User: What are the target and the starting design, and how do they fit together?

Reply: The target is a DUF4166 domain-containing protein from Campylobacterales: MTLYERILGDEFSKLPPLIQKMHIYEGSNLLKGVVEIERGKALIAKVLNFLMKLPKEQSNALLSLELKAKKEKELWRRTFGKDTFLSTQYQSGKQMVEQMGLLKMYFDVYVENERLYTVLDRTTFLGLSVSKAFQVHISSIVKEKNEKVEFAVKVRTFSSKVVINYNGVIEL

The starting design is an 84-residue minibinder: SSRRRRLLRQLERVLLLAADDDEEREGADDDDDDDIDFDDLAARFARGDASGDSDSDDDAAGHYRRRERRIADKLLAVLAAIAQ

Folding the sequences together gives this model.
């Protein structure tokens, strides 16, 4: 059973076949696509993009996504153009945790209308809980359209200003 | 752990300063010319140079440059403390 199969349980079978295929593999998986990356213009957004080392603004950029399945975790290597970002995803109860360096993000993951939703619940930094008053808001949606996998990720500040938006397509 | 809590609070204060600066800069100003140079900030951090230059510009443009420099200096200090 893969990470997303364990987290979603019976809901996993409600996903479209292409989205299930992304998350049903053993060993490593390489996915390719394209992405549009839009950054927020406010100073707070620029500071957050810098601190979290998020990708630069890019139009029609090449996306490479390398997934390595381990028994209890997935290693994720995302490449946007020439910029590479590493993270680890694992299960904590019914939540998915994504760890990027000293930052741990606890996501609620669910299926609705044949779409995969991921929404940030809480964050720890240096092992300490980040107050909801300073937490960024992250949400994502993954859907199947025209025999391709489309995704959107939105990151906003605690004051609802855009930090970064990703919109892309993954070819399977 | 009290050190980690101080670092988190310092980071949160920098975020508040950045958020307040955005509200005070509403208008027709060209923000790109006066924005923090994050490439320079990254280079200063890599060299271990956390000292800021003094600037006594007293006009309205000097006010905004001084606020941005304060935010950049505090950001550098937090990053340096995290790296220790």
């Amino acid at each position: 059973m893969t990470l997303y199969e364990r987290i979603l349980g019976d809901e996993f079978s409600k996903l479209p076949p292409l989205i299930q295929k992304m998350h049903i593999y053993e060993g490593s998986n390489l996915l390719k696509g394209v992405v549009e990356i839009e950054r927020g213009k406010a100073l707070i957004a620029k500071v957050l993009n810098f601190l979290m080392k998020l990708p630069k603004e890019q139009s029609n950029a090449l996306l490479s996504l390398e997934l390595k399945a381990k028994k209890e975790k997935e290693l994720w290597r995302r490449t946007f153009g020439k910029d590479t970002f590493l993270s680890t995803q694992y299960q904590s109860g019914k939540q998915m945790v994504e760890q990027m360096g000293l930052l741990k993000m606890y996501f609620d993951v669910y299926v609705e209308n044949e779409r995969l939703y991921t929404v940030l619940d809480r964050t720890t930094f240096l092992g300490l809980s980040v107050s909801k008053a300073f937490q960024v808001h992250i949400s994502s949606i993954v859907k199947e359209k025209n025999e391709k996998v489309e995704f959107a990720v939105k990151v906003r500040t605690f004051s609802s200003k855009v930090v970064i938006n990703y919109n892309g397509v993954i070819e399977l | 752990s009290s050190r980690r809590r101080r670092l988190l609070r310092q980071l949160e204060r920098v975020l508040l300063l950045a958020a307040d600066d955005d509200e005070e800069r509403e208008g027709a100003d060209d923000d790109d010319d006066d924005d923090i140079d994050f490439d320079d900030l990254a280079a200063r951090f890599a060299r271990g140079d956390a000292s800021g230059d003094s600037d006594s510009d007293d006009d309205a443009a000097g006010h905004y440059r001084r606020r941005e420099r304060r935010i950049a200096d505090k950001l550098l200090a937090v990053l340096a403390a995290i790296a220790q």

All structures and binding effects here are computed predictions, not laboratory measurements. The binder's first helix lies along a hydrophobic surface that includes target I44, L48, F125, L128 and F134. Its second and third helices cover target V47 and F50.

User: Binder L15 touches target I44, L48 and F158, I36 touches L43, and I71 grazes it. Say whether L15F+I36V+I71V raises predicted binding.

Reply: It doesn't; it lowers it sharply. No reliable binding arrangement emerges, so contacts can't show which mutation is responsible.

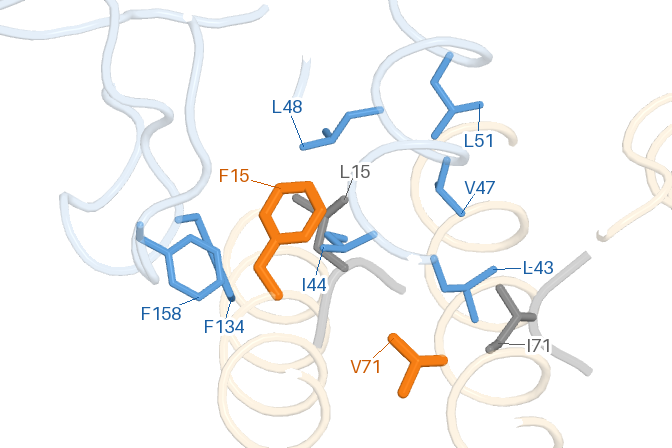
L15F and I71V near target L43, I44, L48 and F158, with old side chains gray, new ones orange and target residues blue. Here and below, any dashes link polar atoms that lie close in one sampled model; the text follows the consensus of the predictions, so the two can differ.

User: Binder R4 hydrogen-bonds to target L126's backbone, D22 to those of L43 and I44, and binder A42 brushes F50. Does R4I+D22F+A42G improve predicted recognition?

Reply: No, predicted recognition worsens greatly, with no dependable placement. Isoleucine and phenylalanine side chains can't form those hydrogen bonds, which may explain it.

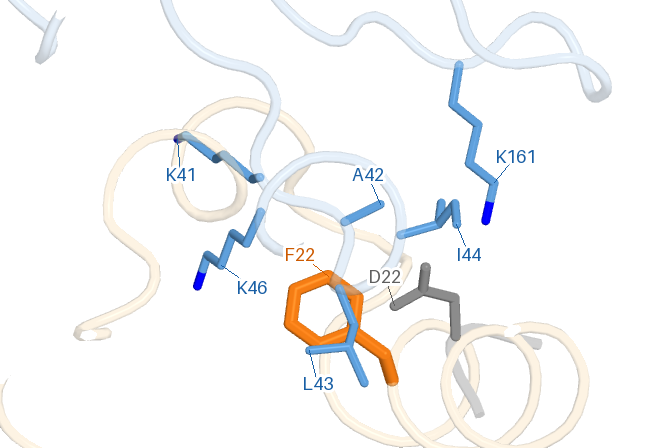
D22F, overlaid on the earlier pose, near target A42, L43 and I44.

User: Binder A18 and D21 touch target L43, A18 also meets I44, and A19 meets F158. Does A18E+A19G+D21F hold the target more firmly?

Reply: No, far less firmly in the prediction, which finds no convincing fit. Glutamate may be unwelcome against hydrophobic residues, and glycine may loosen the helix.

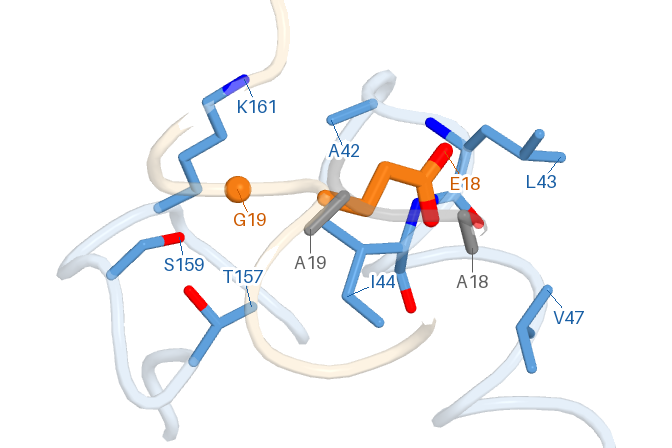
A18E and A19G, overlaid on the earlier pose, near target L43, I44 and V47.

User: Binder L7 contacts target L126, A19 contacts F158, and F38 lies against K46, V47 and F50. Does L7R+A19K+F38S improve affinity?

Reply: No, predicted affinity drops steeply, and the placement is uncertain. Losing the aromatic ring and adding charges beside nonpolar residues could both contribute.

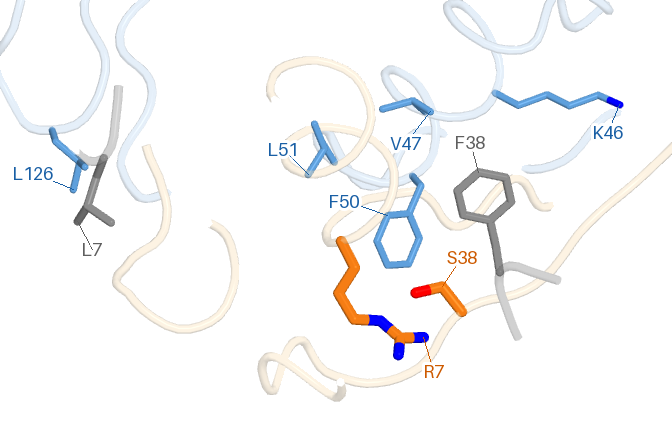
F38S and L7R, overlaid on the earlier pose, near target V47, F50 and L126.

User: Binder D20, D33 and D39 make no lasting target contact. True or false: D20E+D33V+D39E changes binding very little.

Reply: False; predicted binding improves, making this the best design so far. Binder E39 reaches target F50, perhaps thanks to its longer side chain, while E20 and V33 stay clear. Binder A42 also settles on F50, and F38 and E68 on L43, though L7, L16 and I36 lose contacts. No mutation can be credited alone.

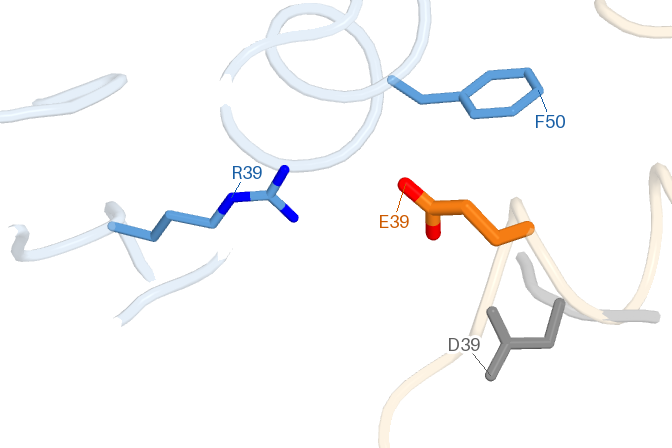
D39E beside target R39 and F50.

User: Binder R4 and D22 keep their hydrogen bonds to the target backbone, and L11 touches target L51 and F125. Verdict on R4V+L11F+D22I?

Reply: Predicted to be highly detrimental, with no trustworthy arrangement. Again both hydrogen-bonding side chains are gone, and phenylalanine may crowd position 11.

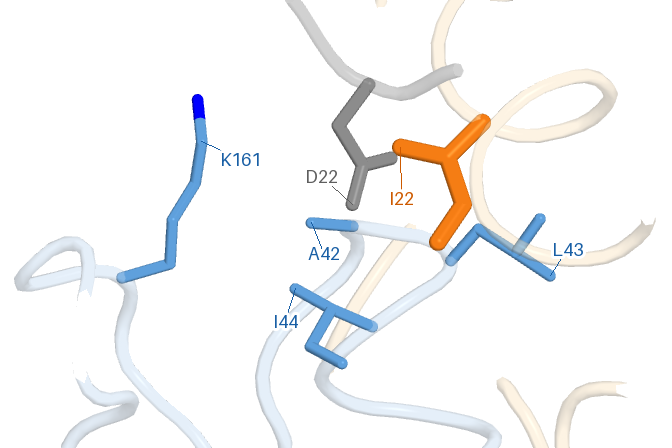
D22I, overlaid on the earlier pose, near target A42, L43 and I44.

User: Binder R4 holds target L126, F38 spans L43, K46, V47 and F50, and L76 touches F50. Say whether R4E+F38H+L76F raises predicted binding.

Reply: It doesn't; it lowers it greatly, leaving the fit unresolved. Glutamate can't donate arginine's hydrogen bond, and histidine is probably too polar for F38's patch.

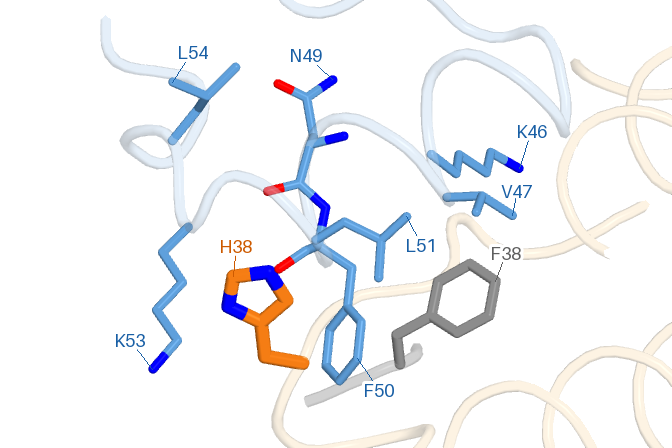
F38H near target K46, V47 and F50.

User: Binder L7 grazes target L126, F38 covers that same patch, and I82 touches F125 and L126. Does L7R+F38L+I82F improve recognition?

Reply: No, predicted recognition is much worse. R7 contacts target L126, but L38 loses L43 and F50, and F82 keeps only F125. Despite new contacts elsewhere, R4's hydrogen bond and binder D35's salt bridge to target K46 disappear. Leucine may be too small to replace the ring.

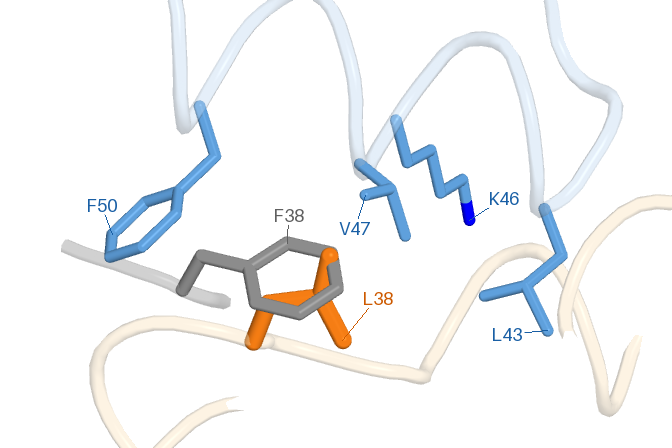
L38, from F38L, near target L43, K46, V47 and F50.

User: Binder L16 skims target F134, binder A42 touches F50, and I71 grazes L43. Does L16Q+A42V+I71V hold the target more firmly?

Reply: Yes, more firmly in the prediction, so it becomes the best design so far. Q16 rests on target F134, V42 on F50 and V71 on L43. Binder D35 gains a salt bridge to K41, while D22 and L76 lose some packing. The fit may be snugger overall. I71V also appeared in a much weaker variant, so its company seems to matter.

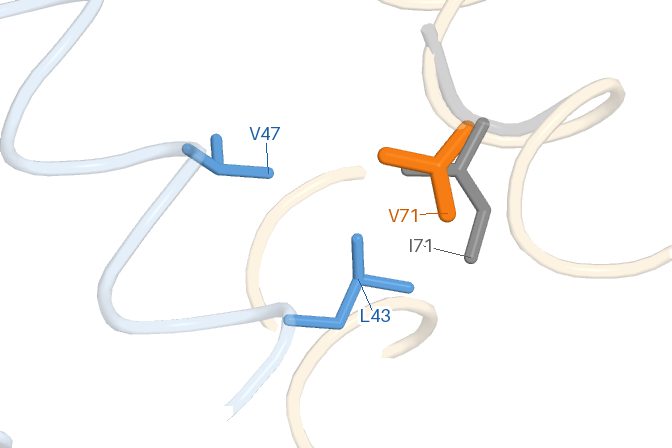
I71V near target L43 and V47.

User: Binder L11 touches target L51 and F125, E12 and Q16 touch F134, and E12 hydrogen-bonds to S131's backbone. Does L11M+E12S+Q16F improve affinity?

Reply: No, predicted affinity falls a long way, without a credible placement. Serine is probably too short to keep E12's hydrogen bond, though the other mutations may contribute.

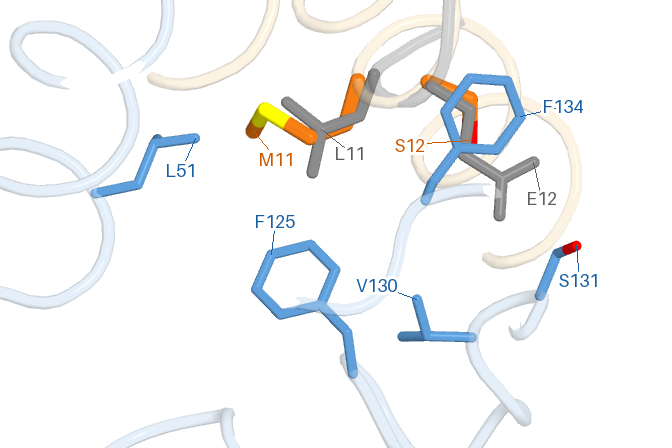
L11M and E12S near target L51, F125, S131 and F134.

User: Binder E12 meets target S131 and F134, L75 meets F50 and L51, and I82 meets F125 and L126. True or false: E12I+L75Q+I82V changes binding very little.

Reply: False; predicted binding deteriorates badly, and no clear arrangement forms. Removing E12's carboxylate and putting polar glutamine against hydrophobic residues are plausible causes.

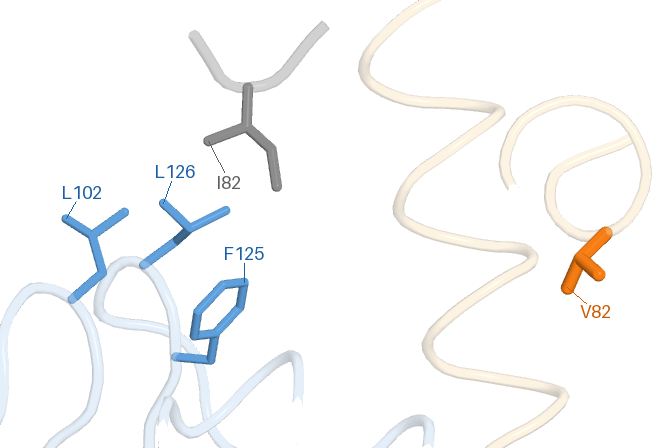
I82V, overlaid on the earlier pose, near target L102, F125 and L126.

User: Binder Q16 touches target F134, E68 touches L43, and I82 touches F125 and L126. Verdict on Q16L+E68T+I82A?

Reply: Predicted to be about neutral, so it isn't kept. L16 and T68 retain those contacts, while A82 keeps only L126. Gains elsewhere, including a salt bridge from binder D37 to target K56, may offset lost packing. These positions seem fairly tolerant.

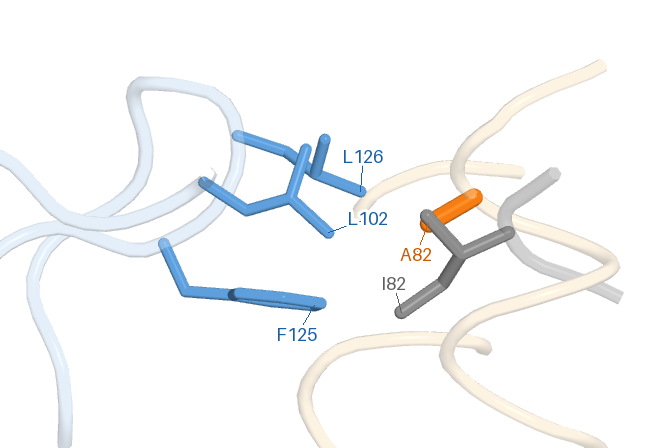
I82A near target L102, F125 and L126.

User: Binder L15 touches target I44, L48, F134 and F158, D59 has no lasting contact, and E68 touches L43. Say whether L15F+D59S+E68V raises predicted binding.

Reply: It does, giving a new best design so far. F15 keeps leucine's contacts and adds target V47 and L51, apparently filling the hydrophobic hollow better. S59 stays clear and V68 only brushes L43. Binder Y64 gains a hydrogen bond to K46, while D35 loses its salt bridges. L15F was also in the much weaker first variant, so its effect may depend on the surrounding sequence.

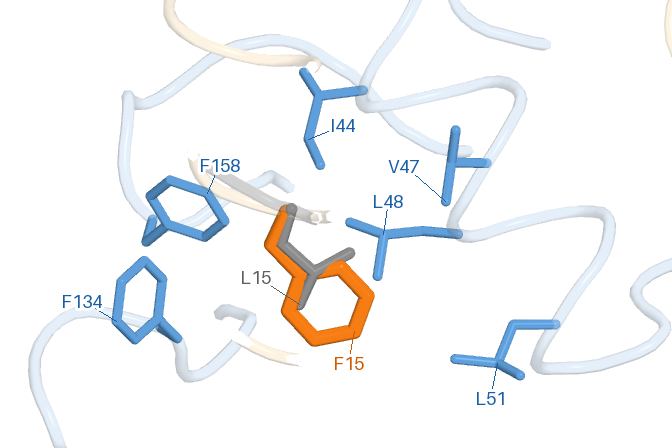
L15F among target I44, V47, L48, L51, F134 and F158.

User: Binder D35, D49 and V78 have no persistent target contact here. Does D35S+D49E+V78I improve recognition?

Reply: No, predicted recognition worsens, and it isn't kept. The new residues stay off the target too, and binder L11 loses target L51. The contacts don't explain why.

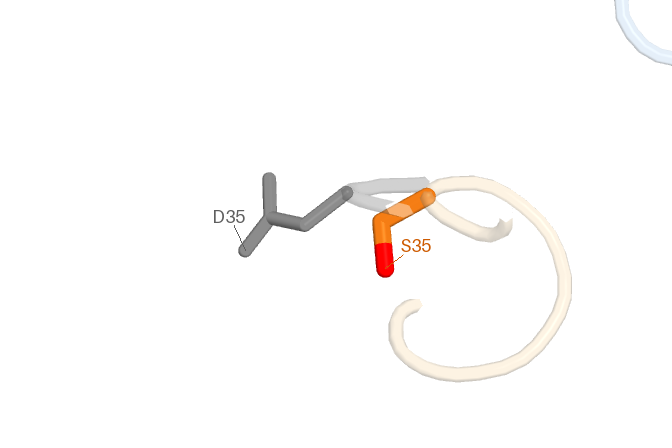
D35S, with no target residue near enough to draw.

User: Binder I36, A50 and A83 also lack lasting contacts. Does I36V+A50V+A83R hold the target more firmly?

Reply: No, less firmly in the prediction. V36 gains a backbone hydrogen bond to target K46, and binder L7 and V68 gain packing, while V50 and R83 stay clear. The contacts don't account for the decline, though both variants containing I36V fare worse.

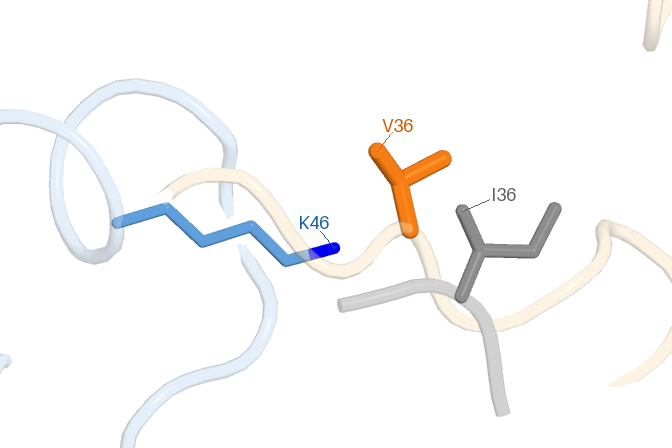
I36V near target K46.

User: Which design is best overall?

Reply: The one carrying L15F+L16Q+D20E+D33V+D39E+A42V+D59S+E68V+I71V: SSRRRRLLRQLERVFQLAAEDDEEREGADDDDVDDIDFEDLVARFARGDASGDSDSDDSAAGHYRRRVRRVADKLLAVLAAIAQ

It is predicted to bind far better than the start, with a confidently modelled interface.

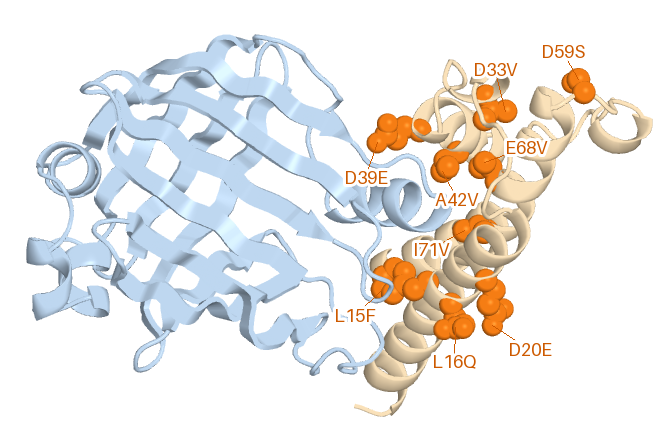
The final complex, target pale blue and binder pale orange, with side chains that differ from the start as orange spheres.

User: What does this target want from a binder?

Reply: The predictions favor a hydrophobic core with polar anchors, although every variant combines mutations, so individual roles are inferred. On the binder, L8 and L11 cover target F125, F15 fills the hollow between I44 and F158, and small alanines sit at 18 and 19. Aromatic F38, with nonpolar V42 and L75, covers target F50. Binder R4, E12 and D22 hydrogen-bond to the target backbone, and D34 and E39 pair with target K41 and R39. Binder positions 16, 68 and 82 allow some variety.

The predictions argue against replacing R4, E12, D22 or F38, and against putting polar or charged side chains at 18, 19 or 75.